Side-chain edits in a nanobody directed at a Spo0E family protein

The target was an aspartyl-phosphate phosphatase Spo0E family protein from Paenibacillus.

Target sequence: MKNPSSPEAIQDQILILQMDLEELRSEMVRIGFEFGLRSKEVIEASQKLDIKINQHMTLKKQLHQCKKPTT

Starting nanobody, numbered sequentially along the chain: QVQLVESGGGLVQAGGSLRLSCAASGSILGRALVGWYRQAPGKQRELVAVILGESGTNYADSVEGRSTISSDNAKNTVYLQLSSLKPEDTAVYYCNAIPFSLRSSPKFSDYWGQGTQVTVSS

Co-folded model of the target and the binder:
């Protein structure tokens, strides 16, 4: 089991979130086209997407902190 | 409040091309679902193309293969490239957007702008 705070574990979480983001982006584009950009379906999808974008940004910041030079 | 301004329309002969621009007053189009719409006289406004961020795109059947929607987030602008234009593409073109987040994204205007007129002569 990987240490959840290790750079490798953080990178794995980033990759999973990237896949989730791509799926949600595709879904949001399809829903926006079908139901309209301001539909409740788009609003619900945008809320899910916002949560995952914020998680992704947090993990990238954590990974950047792990990769700072020590010299 | 973010404003969106359409430009790039004009009079063009059938078979021609135009690039429409949707310029934002702030650096937020990368976190928005942006749509290009058009409205011909006497018809309802219809969605033509949609982009999410820089790469998630979809198109109406009537313009698929003849249009490309793209984003330049450094310029805060979304483009609609129209090619092989037909007289039936004559319309006022509008852009509009919705942010991903109610908490972290600026509000976009709920009102339609003046749009940009595309007129395709035969």
């Amino acid at each position: 089991m990987k240490n959840p705070s290790s750079p490798e574990a953080i990178q794995d979480q980033i990759l999973i979130l990237q896949m989730d983001l791509e799926e949600l982006r595709s879904e949001m584009v399809r829903i926006g086209f079908e139901f309209g950009l301001r539909s409740k379906e788009v609003i619900e999808a945008s809320q899910k997407l916002d949560i995952k974008i914020n998680q992704h940004m947090t993990l990238k910041k954590q990974l950047h902190q792990c990769k700072k030079p020590t010299t | 409040q973010v404003q969106l301004v359409e430009s790039g329309g004009g009079l063009v002969q059938a078979g021609g091309s135009l690039r429409l621009s949707c310029a934002a007053s702030g650096s937020i189009l990368g976190r928005a679902l942006v749509g290009w719409y058009r409205q011909a006289p006497g018809k309802q406004r219809e969605l033509v193309a949609v982009i999410l961020g820089e790469s998630g795109t979809n198109y109406a059947d009537s313009v698929e293969g003849r249009s490309t929607i793209s984003s330049d987030n450094a310029k805060n602008t979304v483009y609609l490239q129209l090619s092989s234009l037909k007289p039936e593409d004559t319309a006022v073109y509008y852009c509009n957007a919705i942010p991903f987040s109610l908490r972290s994204s600026p509000k976009f205007s709920d009102y339609w702008g003046q749009g940009t007129q595309v007129t395709v002569s035969s």

All structures were computed, and every outcome was inferred from them rather than measured.

1. The edit L52→F, in CDR2, left the ranking about level with the starting design. Neither nanobody could be placed reliably on the target, so no contacts were available to interpret. The starting design remained the current lead.

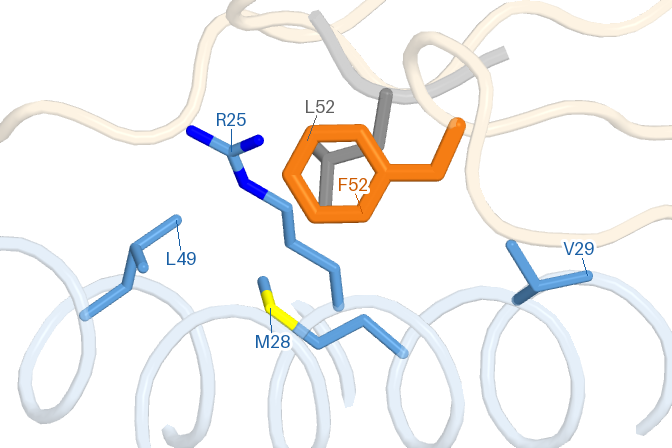
L52→F near target R25, M28, V29 and L49, with the old side chain gray, the new one orange and target residues blue. The close-ups each come from a single predicted structure, whose polar contacts are dashed; the discussion ignores those that don't recur across predictions.

2. A mutant combining L52→F and N58→Y in CDR2 with I98→V and F100→L in CDR3 ranked better and became the current lead. A defined pose emerged, with F52 against target R25, M28 and L49, and Y58 against target V29, R30 and F33. V98 met the target's loop residues L37 and R38, and L100 its helical M28. Aromatic and aliphatic side chains plausibly suited this largely nonpolar surface, but no single edit could be credited.

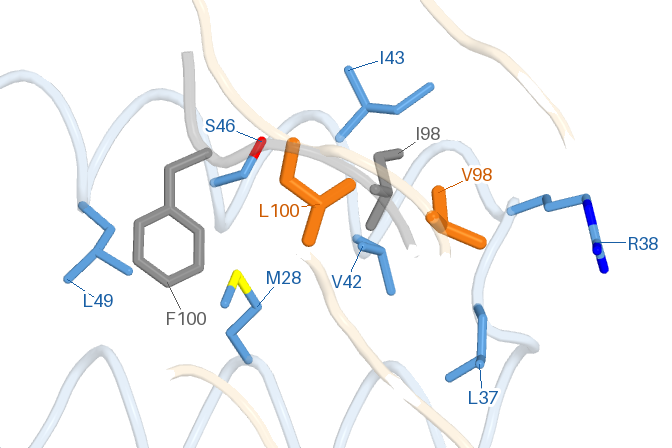
F100→L and I98→V with target M28, L37, R38, V42, I43, S46 and L49.

3. Predicted affinity was far lower with L33→W in CDR1 plus L100→G, R103→H and F108→W in CDR3. In the current lead, L33 had rested on target M28, L37 and V42, L100 on M28, and F108 marginally on R38, while R103 had no stable partner. The mutant lacked a reliable pose, perhaps because tryptophan crowded the interface while glycine removed a packing side chain.

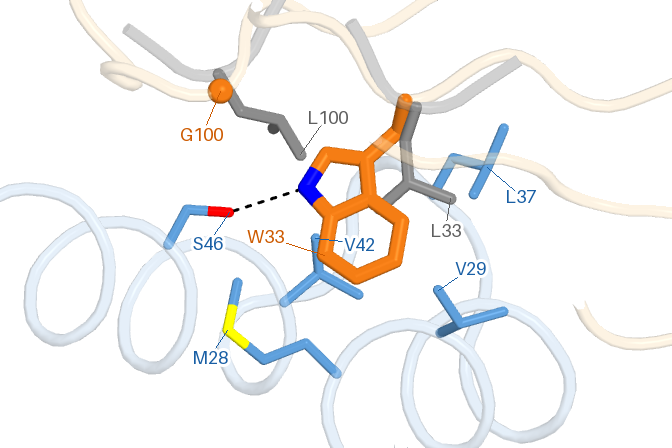
L33→W and L100→G with target M28, V29, L37, V42 and S46.

4. With Y58→F in CDR2, the ranking was essentially unchanged, and tyrosine was retained. The ring still met target R30 and F33 but no longer V29, and binder N96 lost a hydrogen bond to target R38. The tyrosine hydroxyl therefore appeared dispensable.

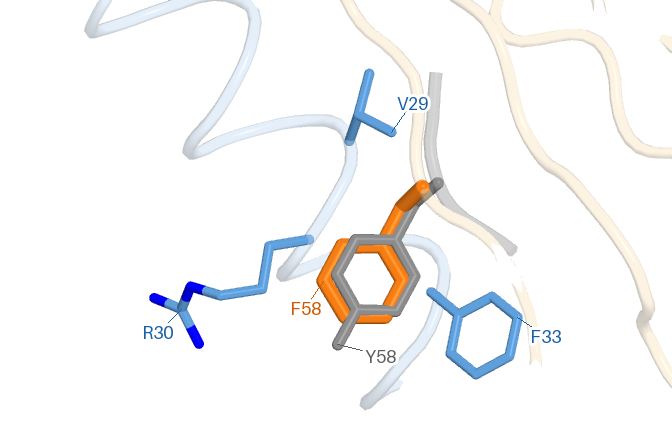
Y58→F with target V29, R30 and F33.

5. The CDR2 edit G56→A gave higher predicted affinity and entered the current lead. Glycine had only grazed target V29, whereas alanine lay against target R25. Its methyl group may have used the aliphatic part of that arginine, or restrained the binder's loop. The gain came despite loss of the hydrogen bond between binder N96 and target R38.

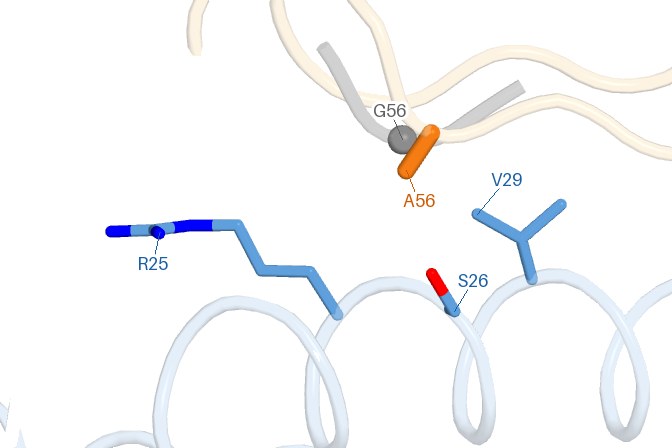
G56→A with target R25, S26 and V29.

6. The CDR3 mutant R103→F ranked alongside the current lead and was not adopted. Arginine had made no persistent contact, while phenylalanine reached target V42, I43 and S46. A ring seemed chemically suited to that patch, and the contacts did not explain the absence of a gain.

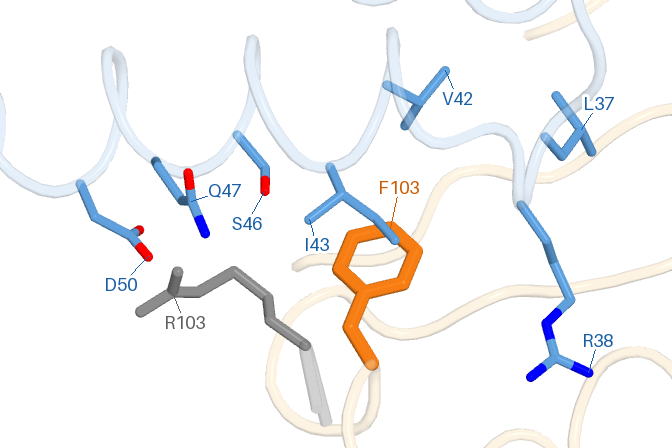
R103→F with target residues including V42, I43, S46, Q47 and D50.

7. Together, S101→P and L102→S in CDR3 ranked better, and both passed into the current lead. Neither original residue had engaged the target consistently, nor did S102. P101 brushed target I43 and S46, and binder F108 gained packing against I43. Proline may have stiffened the loop, and serine may have suited an exposed position better than leucine, but their effects were not separated.

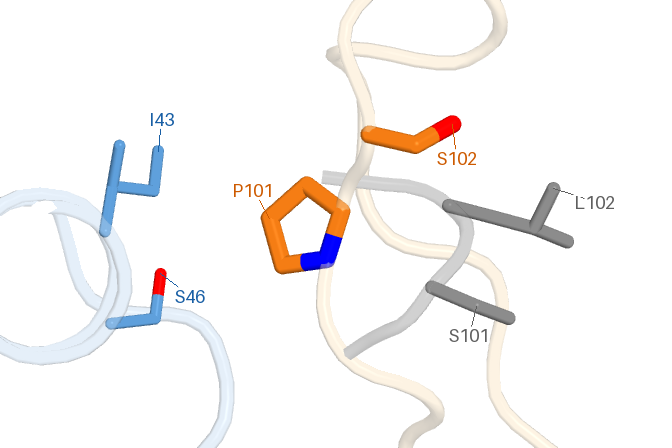
S101→P and L102→S with target I43 and S46, the old binder superimposed on the new pose.

8. Predicted affinity held roughly steady after F108→L in CDR3, and the edit was set aside. Phenylalanine had covered target R38, V42 and I43; leucine kept R38 and I43. A smaller hydrophobic side chain thus seemed sufficient, even without reaching V42.

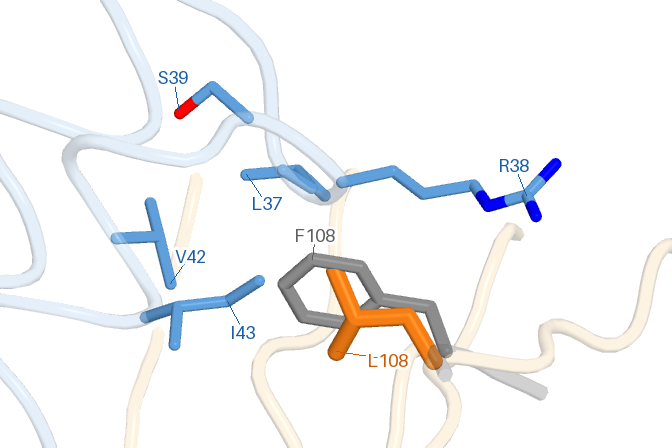
F108→L with target L37, R38, S39, V42 and I43.

9. The edit S55→T in CDR2 made no appreciable difference to the ranking and was not kept. Neither residue held a lasting contact with the target, so the added methyl group presumably had nothing to pack against.

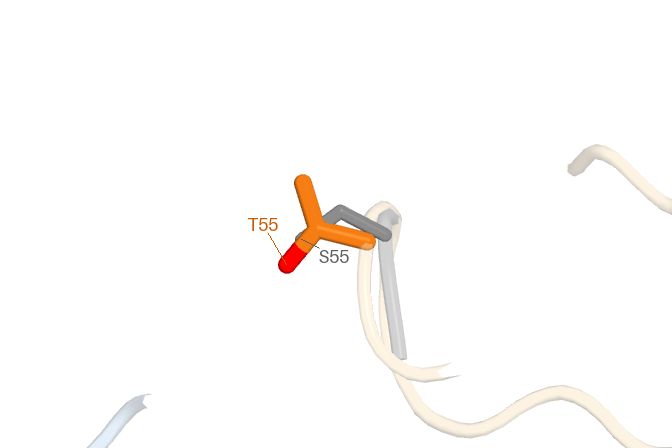
S55→T, with no target residue near enough to draw.

10. The mutant carrying S109→Y in CDR3 ranked about equally with the current lead, which stayed in place. Although adjacent to binder F108, tyrosine found no stable partner on the target, just as serine had found none.

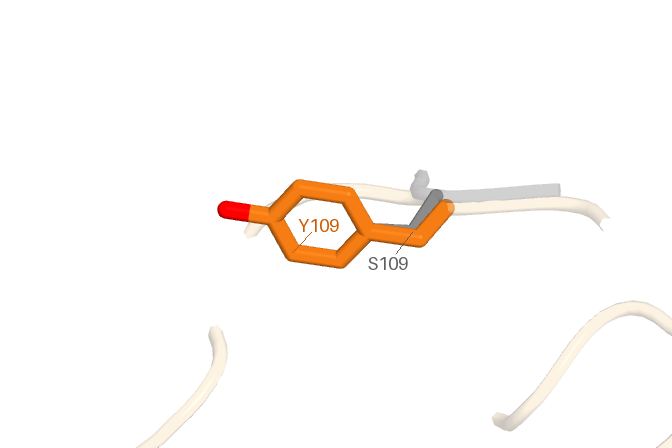
S109→Y, with no target residue within drawing range.

11. Pairing S55→T with F108→L left predicted affinity much the same, and neither was carried forward. T55, like serine, stayed unengaged, while L108 retained target R38 and I43 and gave up V42. Edits that were neutral separately were also neutral together.

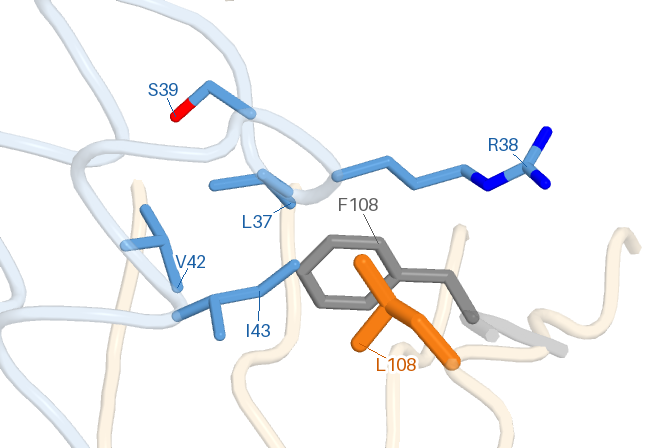
F108→L in the paired mutant, with target L37, R38, S39, V42 and I43.

12. When S55→T was joined by S104→P in CDR3, the ranking scarcely moved and the current lead stood. Neither position contacted the target steadily before or after. A backbone hydrogen bond appeared between binder F108 and target R38, without evident benefit.

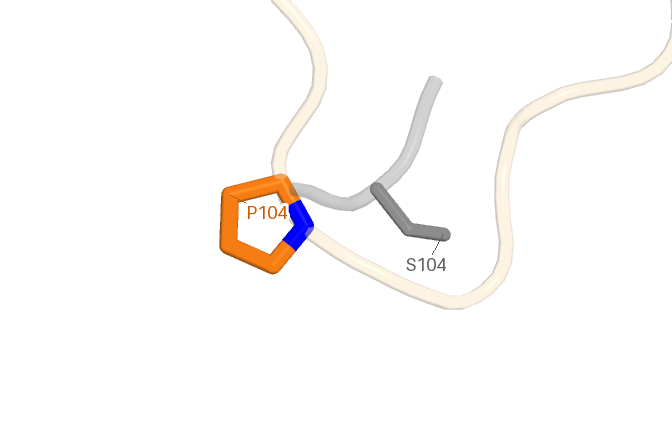
S104→P, with the old binder superimposed on the new pose and no target residue close enough to show.

13. The combination of V50→W in CDR2 and F108→N in CDR3 ranked far worse. V50 had sat against target V29, F33 and L37, and F108 against target R38, V42 and I43, but the mutant could not be positioned with confidence. Tryptophan may have been too large for the valine's site, and asparagine too polar to replace the ring; either could have caused the loss.

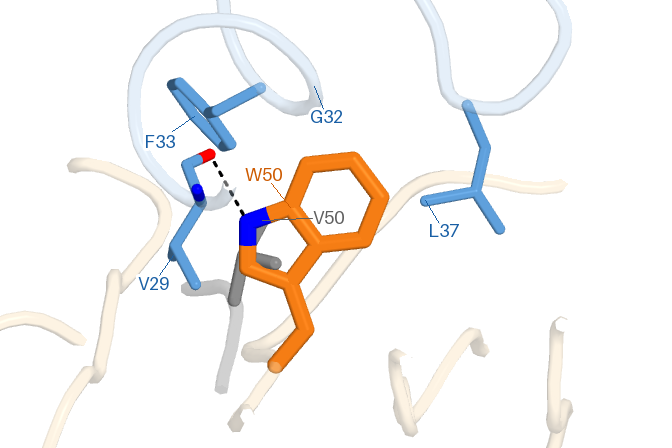
V50→W with target V29, G32, F33 and L37.

14. A mutant bearing the reversions F52→L and L100→F, along with Y58→R and F108→A, had much lower predicted affinity. L52 kept target R25 and M28 but lost L49, and F100 kept target M28 but lost S46. R58 still lay against target R30 and F33, placing like charges close together. A108 lost target V42 and I43 and only skimmed R38. Thinner packing at several sites probably outweighed new contacts of binder L33 with target M28 and binder Y37 with target L37.

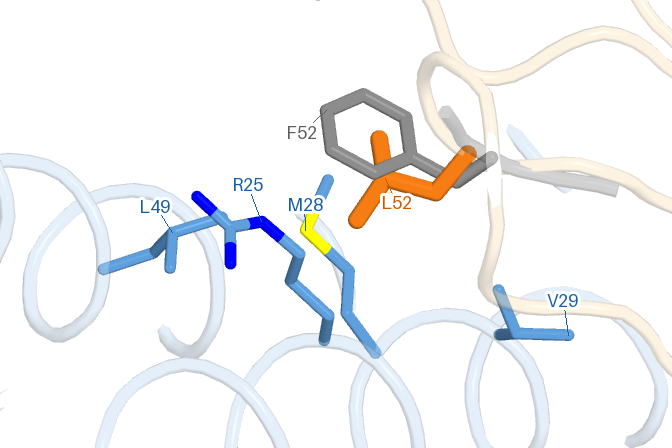
F52→L with target R25, M28, V29 and L49.

15. Introducing A56→Y and Y59→N in CDR2 with V98→D and P106→M in CDR3 made the ranking far worse. Y56 kept alanine's contact with target R25, added S26 and V29, and hydrogen-bonded to E22. Position 59 still grazed target F33, and position 106 remained unengaged. D98 took valine's place against target L37 and R38, where a carboxylate without a salt bridge may have been costly to bury. Elsewhere, binder L33, Y37 and N96 gained contacts with target M28, L37 and R38, respectively. However, binder R31 lost its salt bridge to target D50, L100 left target S46, and F108 left target R38. No one edit could be blamed.

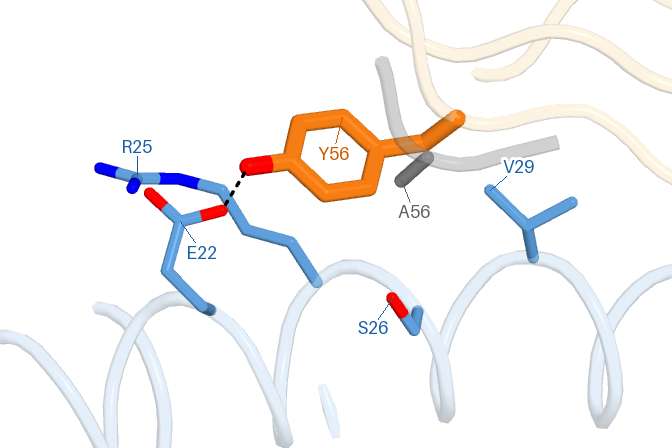
A56→Y with target E22, R25, S26 and V29.

16. Predicted affinity was far lower for L33→W in CDR1 combined with A56→P in CDR2. L33 had nestled among target V29, L37 and V42, and A56 against target R25; no dependable pose remained. Both mutants containing W33 had lost their pose, suggesting too little room for an indole, although proline could also have distorted CDR2.

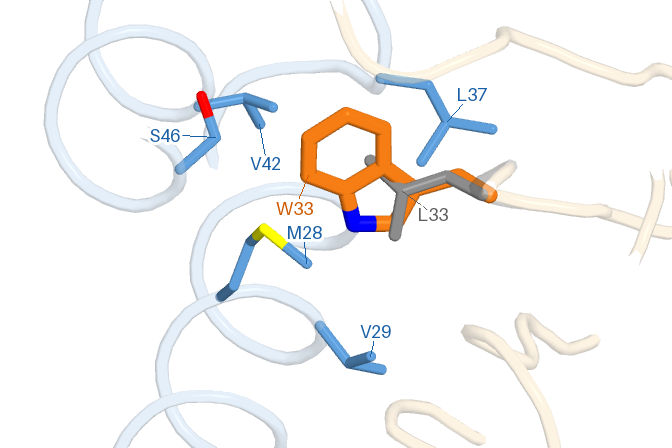
L33→W with target M28, V29, L37, V42 and S46, the mutant superimposed on the earlier design's pose.

17. The mutant with G35→E in CDR1 and Y59→T in CDR2 ranked much worse. G35 had lightly touched target L37, whereas E35 formed a salt bridge with target R38; T59 lost tyrosine's slight contact with target F33. The pose shifted, and although P101 settled against target S46, binder L33 lost target V29, L37 and V42. The new charge pair apparently did not compensate for that hydrophobic packing.

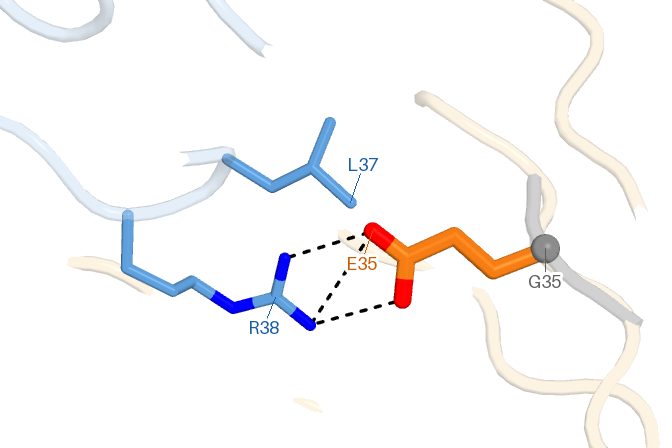
G35→E with target L37 and R38, the old binder superimposed on the new pose.

18. The edits L33→V in CDR1 and F108→Y in CDR3 gave far lower predicted affinity. The shorter V33 retained target L37 but lost V29 and V42. Y108 kept target R38 and I43 and hydrogen-bonded to the R38 backbone, but also lost V42. Binder Y58 gained target V29, while the salt bridge from binder R31 to target D50 disappeared. Uncovering V42 and breaking that bridge may both have contributed.

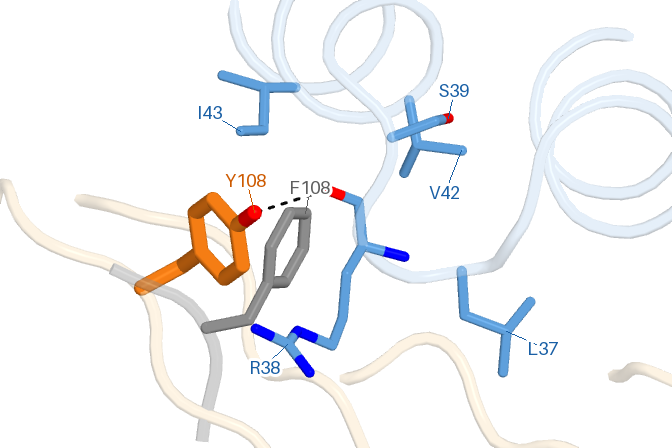
F108→Y with target L37, R38, S39, V42 and I43.

The best design overall was mutant 7, carrying L52→F, G56→A, N58→Y, I98→V, F100→L, S101→P and L102→S. It ranked far better than the start, and its interface was predicted with moderate confidence.

Final sequence: QVQLVESGGGLVQAGGSLRLSCAASGSILGRALVGWYRQAPGKQRELVAVIFGESATYYADSVEGRSTISSDNAKNTVYLQLSSLKPEDTAVYYCNAVPLPSRSSPKFSDYWGQGTQVTVSS

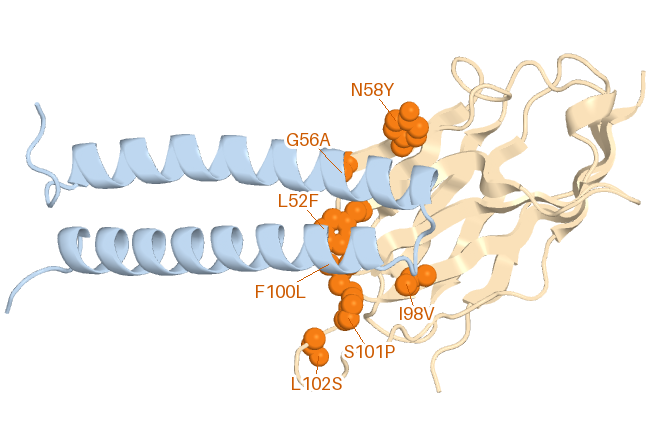
The final complex, with the target pale blue, the binder pale orange and side chains differing from the start as orange spheres.

The predictions favored a binder that covered the target's nonpolar helical surface and adjoining loop with closely fitted side chains. Medium-sized aliphatic residues, L33, V50 and V98, surrounded target L37, while L100 met target M28 and S46. Aromatic F52 covered target R25, M28 and L49, with the small A56 also on R25. Tyrosine or phenylalanine served at binder position 58, sharing target F33 with framework L47 and A60, and phenylalanine or leucine served at 108, against target R38 and I43. Salt bridges from binder R31 to target D50 and binder D110 to target R38 accompanied this packing, and P101 with S102 was favored in CDR3.

The predictions disfavored mutants with tryptophan at binder position 33 or 50, valine at 33, acidic residues at 35 or 98, or alanine or asparagine at 108, although each was tested only alongside other edits. Edits at 55, 103, 104 and 109 offered no evident gain. Overall, they favored preserving the hydrophobic fit over adding a hydrogen bond or salt bridge at its expense.